# Tuning a minibinder against a Parcubacteria 8-oxo-dGTP diphosphatase

The binder covered a largely hydrophobic stretch of beta sheet on the 8-oxo-dGTP diphosphatase of the Parcubacteria group. Exposed backbone offered hydrogen bonds, while loops, helices and charged side chains bordered the patch.

Target sequence: MTNKLSYIGTKAIICDGDKILITQEPLTFIGGGKWELPGGKLSEGEEQTPLEESLRREIEEELGKNIRVKIENVVDIVRRPWNKPGAQANLVFLATFRCTYISGDITLSDENHAFAWVTKDELKNYEFISGYLPVLENFFEKTK

Starting 64-residue helical minibinder: MKKLSPAAQENLREYAKLFVRSEDPEKAEKYKQIWLSILKFAGMPGMAEEMMEELEEEEEEEEQ

Predicted structure:
């Protein structure tokens, strides 16, 4: 049985000065309202879509049509378990992009309970889904 | 542009095993194209050939 890999996705570290954007899963999810980054799995048919286009779709779906960001480069790859009910995959790989906030308001979808703009020092105030906090800490260390 | 960490590079290597060891050619091609795109956006497109060579050598050793 090959349980290693099934899902591929993108995530964004959206920067505005010394702050980044984090989002919170619905309180009713298995994660219990833990925090993560905007983004998600590639949709069916996106295998040949440019990754930045797929990430822009996820940003629009989760944060609304009014936010504008510049999508830049991949800065990390997250590998973590995928334990959602009904899923046929045990792992997900998430290409994590550095992005820069340009303008616009955030309008959250039903997929998120809340959002926050946070500094490096504020990360300790949030409980993250497994795998995200080390990525964010490494990101802030590299951008000192 | 800074290089990916060793841990992130290892995750890319593990991801490549999805298409190197796949028995499904259509799925393998899809994963390979995504993987190449990730390396491009990481500023490391030259890493692809090196990783593939390492994975092919690893597979040959397992067969012996």
């Amino acid at each position: 049985m090959t349980n290693k890999l099934s899902y591929i996705g993108t995530k964004a570290i959206i920067c505005d000065g010394d702050k980044i954007l984090i989002t919170q899963e619905p309180l009713t999810f298995i994660g219990g309202g833990k925090w993560e980054l905007p983004g998600g799995k590639l949709s069916e048919g996106e295998e040949q879509t440019p990754l930045e286009e797929s990430l822009r779709r996820e940003i629009e779906e989760e944060l609304g049509k009014n936010i504008r960001v510049k999508i830049e480069n991949v800065v990390d790859i997250v590998r973590r378990p995928w334990n959602k009910p009904g899923a046929q995959a045990n792992l997900v790989f998430l290409a994590t992009f550095r992005c820069t906030y340009i303008s616009g308001d955030i309008t959250l979808s039903d997929e998120n309970h809340a959002f926050a703009w946070v500094t490096k020092d504020e990360l300790k105030n949030y409980e993250f889904i497994s795998g995200y906090l080390p990525v964010l800490e490494n990101f802030f260390e590299k951008t000192k | 542009m800074k290089k990916l960490s060793p841990a992130a590079q290892e995750n890319l290597r593990e991801y490549a095993k999805l298409f190197v060891r796949s028995e499904d050619p259509e799925k393998a091609e899809k994963y390979k194209q995504i993987w190449l795109s990730i390396l491009k956006f990481a500023g490391m497109p030259g890493m692809a050939e090196e990783m593939m060579e390492e994975l092919e050598e690893e597979e040959e050793e397992e067969e012996q």

All structures and binding outcomes described here were computed predictions, not measurements.

Each mutant was built on the current lead, initially the starting design. Replaced residues always belong to the binder, and the partners they touch to the target.

## 1. Arg21Pro + Tyr31Arg + Phe41Met

Arg21 had no lasting partner. In helix 2, Tyr31 touched target Ile8 and hydrogen-bonded to the Ser6 backbone, while Phe41 lay against target Leu51, Glu52, Val74 and Phe97. Predicted affinity fell, and no reliable binding mode emerged. Losing aromatic packing or distorting helix 1 with proline could explain this.

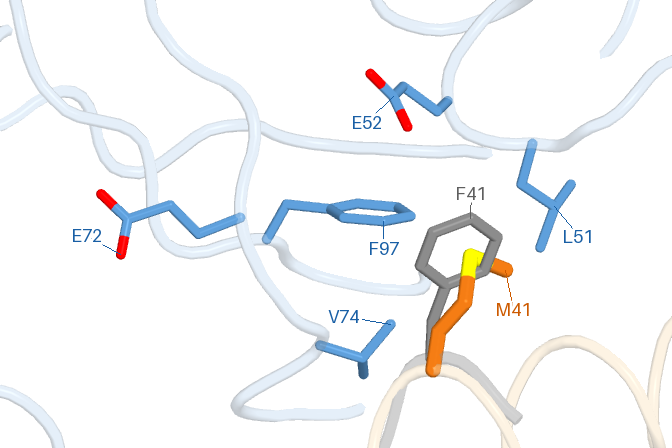
Phe41Met near target Leu51, Val74 and Phe97, with the old side chain gray, the new one orange and target residues blue. Dashes in these pictures mark polar contacts in a single prediction; the description keeps to bonds found in a majority of the models.

## 2. Ser5Glu + Leu18Met + Ala42Pro

Ser5 grazed target Lys142, Leu18 touched Leu5, and Ala42 rested on Val74. The mutant was predicted to diminish binding sharply, and its placement was uncertain. Proline, which lacks a backbone amide hydrogen, may have disrupted the end of helix 2.

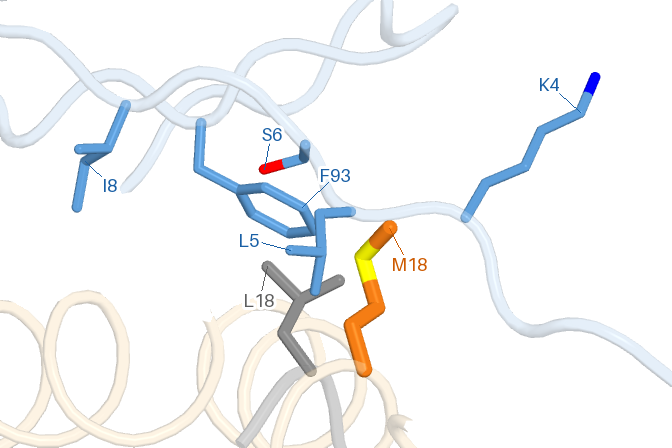
Leu18Met beside target Leu5, Ile8 and Phe93.

## 3. Tyr15Asp + Tyr31Val + Gln33Val

Both tyrosines touched target Ile8, and Tyr15 also met Phe93; Gln33 had no regular contact. Predicted affinity dropped steeply, leaving no dependable complex. A carboxylate probably suited this hydrophobic patch poorly, and valine could not supply Tyr31's side-chain hydrogen bond.

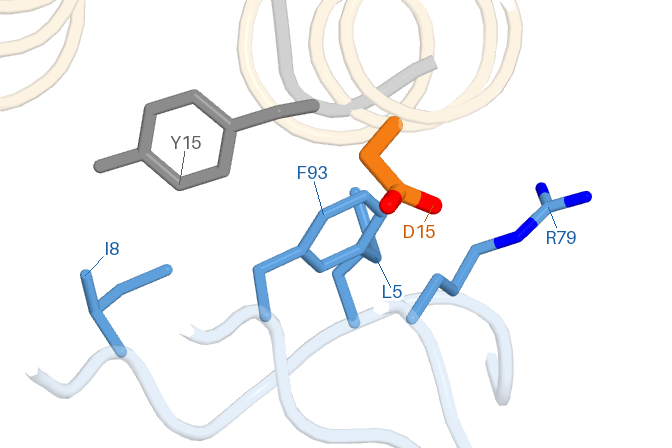
Tyr15Asp overlaid on the earlier pose, near target Ile8 and Phe93.

## 4. Met1Lys + Leu12Ala

Met1, in the opening loop, touched target Asn73, and Leu12, in helix 1, covered Ile77. A large fall in predicted affinity followed, with no well-defined docking position. Shortening the leucine may have left a hydrophobic gap.

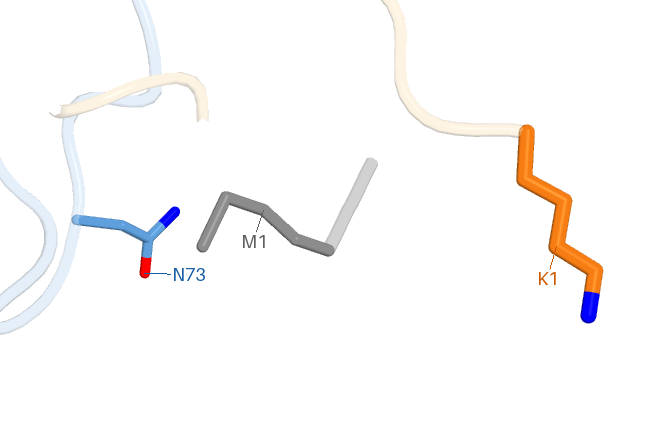
Met1Lys overlaid on the earlier pose, beside target Asn73.

## 5. Glu14Gln + Leu18Met + Phe41Glu

Glu14 touched target Phe93 and formed a salt bridge with Arg79. Leu18 met target Leu5, and Phe41 covered the patch around Val74. Predicted affinity fell heavily, and the binder could not be placed reliably. Glu41 may have brought an unwelcome charge near hydrophobic residues and target Glu52.

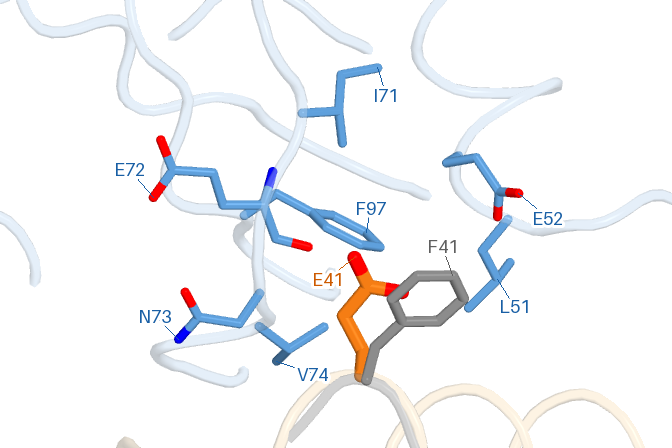
Phe41Glu overlaid on the earlier pose, near target Glu52, Val74 and Phe97.

## 6. Ser5Asn + Lys30Ile + Phe41Asn

Ser5 brushed target Lys142, Lys30 leaned on Glu47, and Phe41 supplemented its packing with a backbone hydrogen bond to Val74. Predicted affinity rose, and this mutant became the current lead.

Asn5 hydrogen-bonded to target Asp76, while Ile30 still met Glu47. Asn41 kept the backbone bond and contact with target Val74 and Phe97, so a ring was dispensable here. The new bond may have secured the opening loop, although no replacement was tested alone.

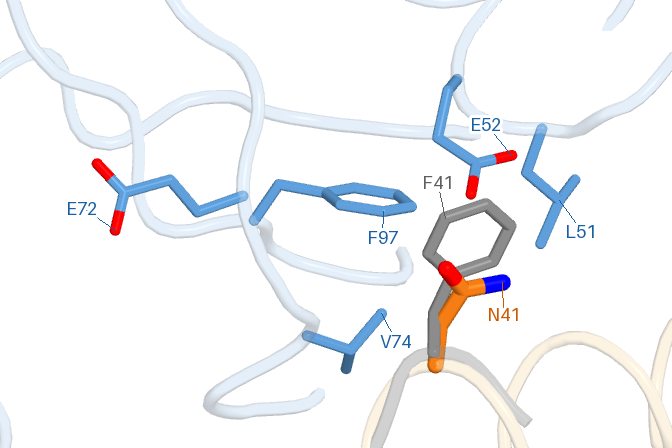
Phe41Asn among target Leu51, Glu52, Val74 and Phe97.

## 7. Tyr15Leu + Lys27Met

Tyr15 lay against target Ile8 and Phe93, whereas Lys27, in helix 2, had no consistent partner. The pair was predicted to boost binding and was carried forward. Leu15 retained target Phe93, Met27 reached target Lys4, and binder Ile34 regained contact with target Ile8. A smaller hydrophobic residue at position 15 may have let helix 2 settle closer.

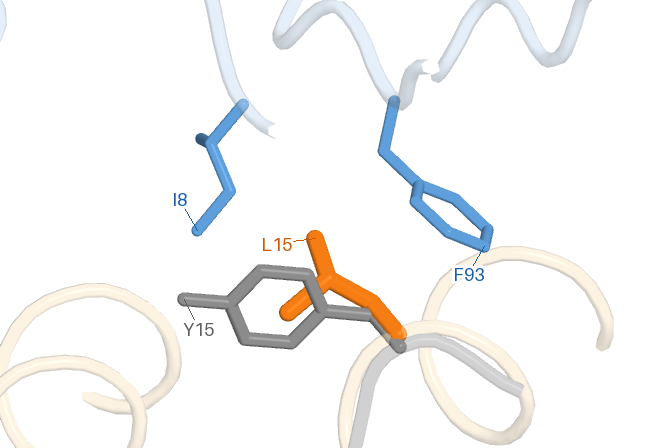
Tyr15Leu beside target Ile8 and Phe93.

## 8. Lys3Arg + Glu14Asp + Leu15Ile

The Lys3 backbone hydrogen-bonded to target Lys142, and both Glu14 and Leu15 touched Phe93. Predicted affinity was essentially unchanged, so the current lead stayed. Asp14 formed a salt bridge with target Arg79 and Ile15 added Ile8, but Arg3 only skimmed Lys142. Gains and losses may have cancelled.

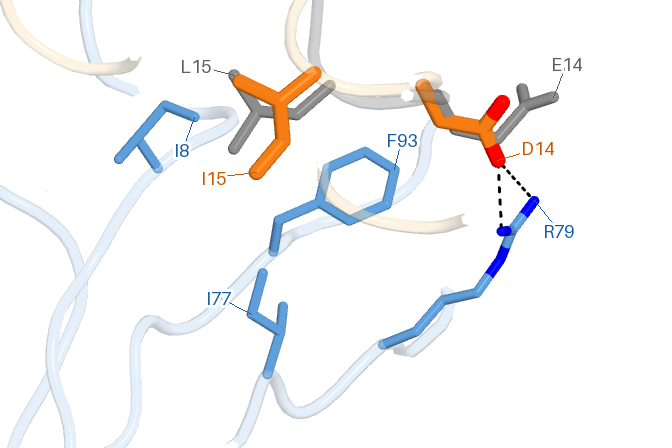
Glu14Asp + Leu15Ile near target Ile8, Arg79 and Phe93.

## 9. Met1Leu + Ala8Lys + Asn11Phe

Met1 touched target Asn73, and Ala8 sat against Asp76 and Ile77. Asn11 hydrogen-bonded to target Arg79 and the Ile77 backbone. Predicted affinity plunged.

The binder docked differently, with Leu1 free, Lys8 on target Ile8, and Phe11 in the hydrophobic patch around target Ile77 and Phe93. That extensive packing apparently could not compensate for losing the small residue and hydrogen bonds that positioned helix 1.

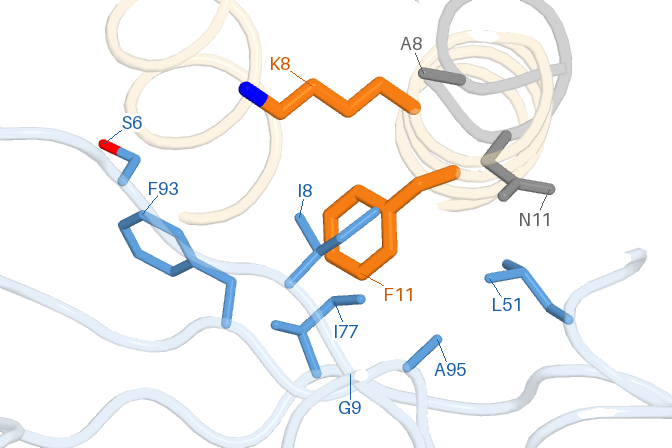
Ala8Lys + Asn11Phe near target Ile8, Ile77 and Phe93, with the old binder overlaid on the new pose.

## 10. Met1Ala + Glu14Gln + Leu15Phe

Met1 lay on target Asn73, while Glu14 and Leu15 shared Phe93. Predicted binding held roughly steady, and the mutant was set aside. Ala1 lost its partner, Gln14 touched target Arg79 and Phe93, and Phe15 touched Ile8 and Phe93. Neither the terminal contact nor a negative charge at position 14 seemed essential.

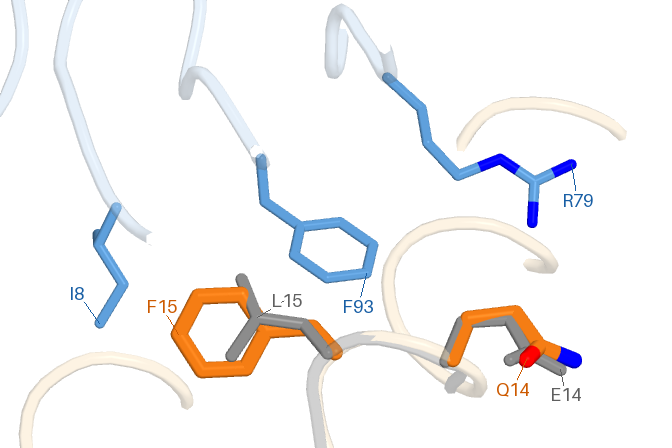
Glu14Gln + Leu15Phe beside target Ile8, Arg79 and Phe93.

## 11. Leu4Met + Tyr31Ile + Ile38Leu

Leu4 covered target Val74 and Val75, and Ile38 met Leu51 and Ala95. Tyr31 touched target Ile8 and, in the current lead, hydrogen-bonded to the Lys4 backbone. These replacements were predicted to diminish binding greatly.

Met4 extended to target Asp76 and Ile77, Leu38 exchanged Ala95 for Ile77, and Ile31 kept only Ile8. Binder Asn41 gained a hydrogen bond to target Glu52 but lost its Val74 backbone bond and Phe97 contact. Losing bonds to the target backbone at both ends of helix 2 probably outweighed the gains.

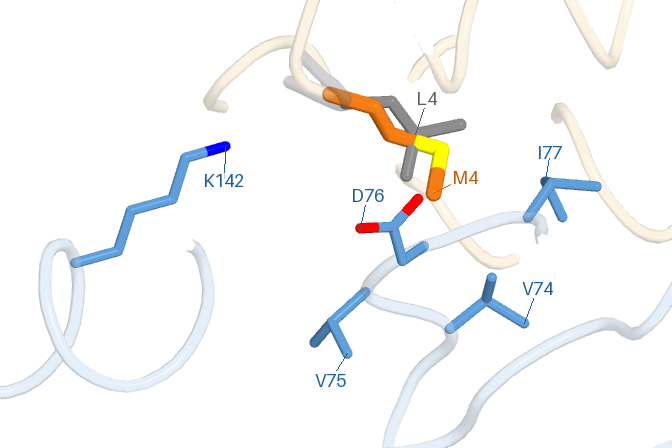
Leu4Met along target Val74, Val75, Asp76 and Ile77.

## 12. Met1Tyr + Glu14Tyr + Ile34Leu

The original residues touched target Asn73, Phe93 and Ile8, respectively. Predicted affinity fell sharply. The binder shifted, leaving Tyr1 unengaged, Tyr14 against target Arg79, Leu91 and Phe93, and Leu34 against Ile8 and Leu51. Binder Met27 and Tyr31 both lost their hold on target Lys4, suggesting that the new shapes displaced helix 2.

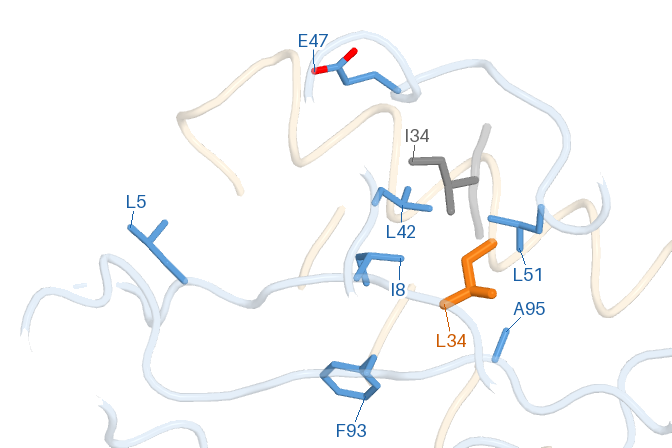
Ile34Leu near target Ile8, Leu42 and Leu51.

## 13. Ala8Leu + Asn11Gln + Ile38Trp

Ala8 and the hydrogen-bonding Asn11 both sat against target Ile77, while Ile38 touched Leu51 and Ala95. The predicted loss of affinity was large, and no trustworthy arrangement was found. All three side chains grew, probably crowding a close-fitting region.

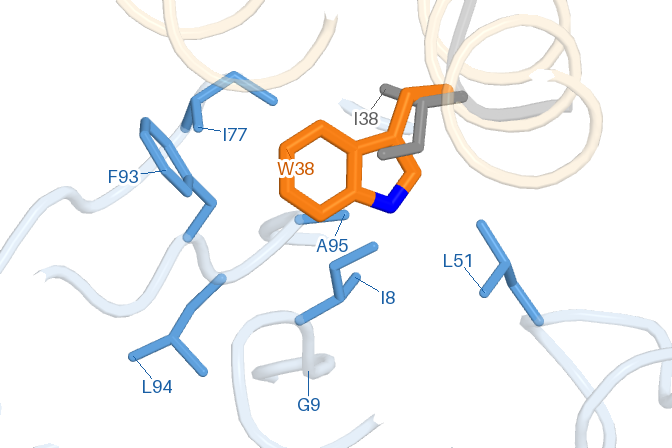
Ile38Trp overlaid on the earlier pose, among target Leu51, Ile77 and Ala95.

## 14. Glu14Lys + Leu15Arg + Ala42Trp

Glu14 and Leu15 rested on target Phe93, and Ala42 on Val74. Binding was predicted to diminish severely, with the complex poorly defined. Positive charges near target Arg79 may have been repelled, and tryptophan may have been too bulky for alanine's space.

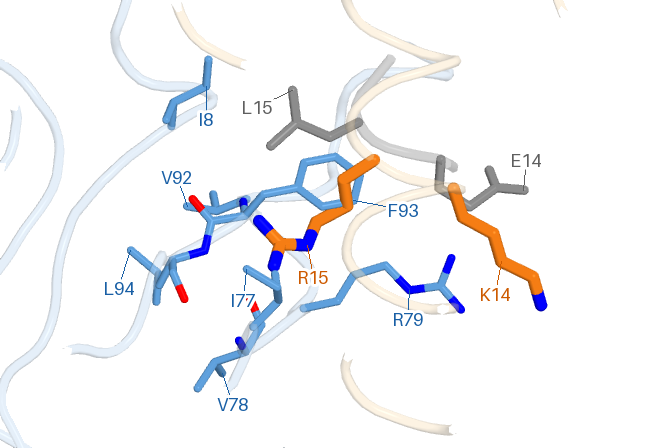
Glu14Lys + Leu15Arg overlaid on the earlier pose, near target Arg79 and Phe93.

## 15. Lys2Pro + Leu18Val + Ile38Met

Lys2 hydrogen-bonded to the backbone of target Lys142, Leu18 now touched Tyr7 and Ile8, and Ile38 met Leu51 and Ala95. Predicted affinity rose, making this the current lead.

Pro2 had no stable partner and Val18 kept only target Tyr7. Met38, however, spanned target Ile8, Ile77 and Ala95, and binder Glu14 regained contact with target Arg79. Flexible, unbranched methionine may have fitted the sheet better, though its contribution was not isolated.

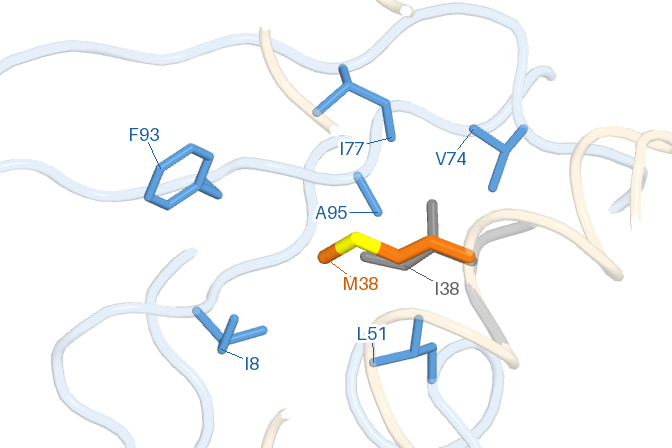
Ile38Met among target Ile8, Leu51, Ile77 and Ala95.

## 16. Met1Leu + Met47Leu

Met1 touched target Asn73, and Met47, in helix 3, made no persistent contact. Predicted affinity stayed about level, and the current lead was retained. Leu1 preserved the Asn73 contact, while binder Val18 lost target Tyr7. Both conservative replacements appeared tolerated.

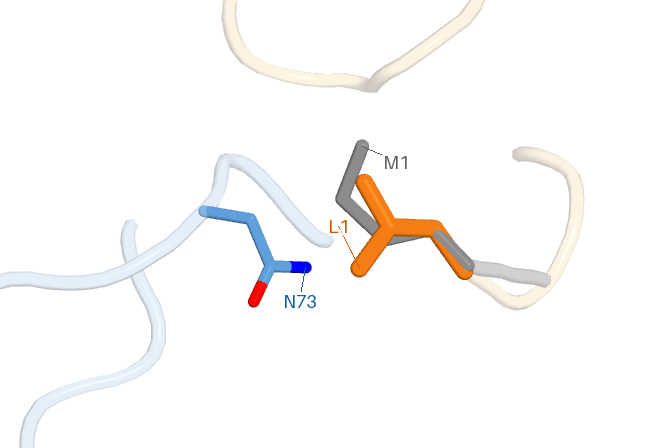
Met1Leu beside target Asn73.

## The best design and what this target wants

Mutant 15 was the best overall, with predicted binding far above the start and a confidently modelled interface. It carried Lys2Pro + Ser5Asn + Tyr15Leu + Leu18Val + Lys27Met + Lys30Ile + Ile38Met + Phe41Asn.

Final sequence: MPKLNPAAQENLRELAKVFVRSEDPEMAEIYKQIWLSMLKNAGMPGMAEEMMEELEEEEEEEEQ

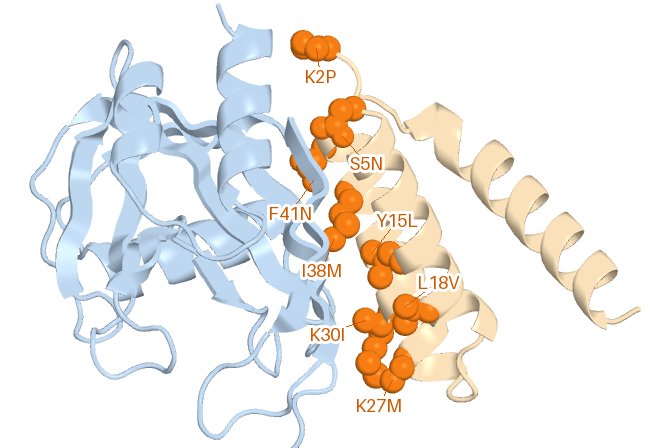
The final complex, with the target pale blue, the binder pale orange and side chains that differ from the start as orange spheres.

Because replacements always came in groups, preferences at single positions remain inferences. The predictions favored moderately sized hydrophobic side chains over target Ile8, Ile77, Phe93 and Ala95, supplied by binder Leu12, Leu15, Ile34 and Met38. Position 15 also accepted isoleucine or phenylalanine.

Around that core, they favored hydrogen bonds from binder Asn5 to target Asp76, Asn11 to target Ile77 and Arg79, Tyr31 to the target's N-terminal loop, and the position 41 backbone to target Val74. Small alanines suited binder positions 8 and 42, position 14 accepted glutamate, aspartate or glutamine, and position 1 seemed to matter little.

The predictions disfavored mutants that put charge at binder positions 15 or 41, enlarged Ala8 or Ala42, shortened Leu12, placed tryptophan at 38, or replaced Asn11 or Tyr31. Added packing did not rescue predicted binding in mutants that lost the helices' hydrogen bonds to the target backbone.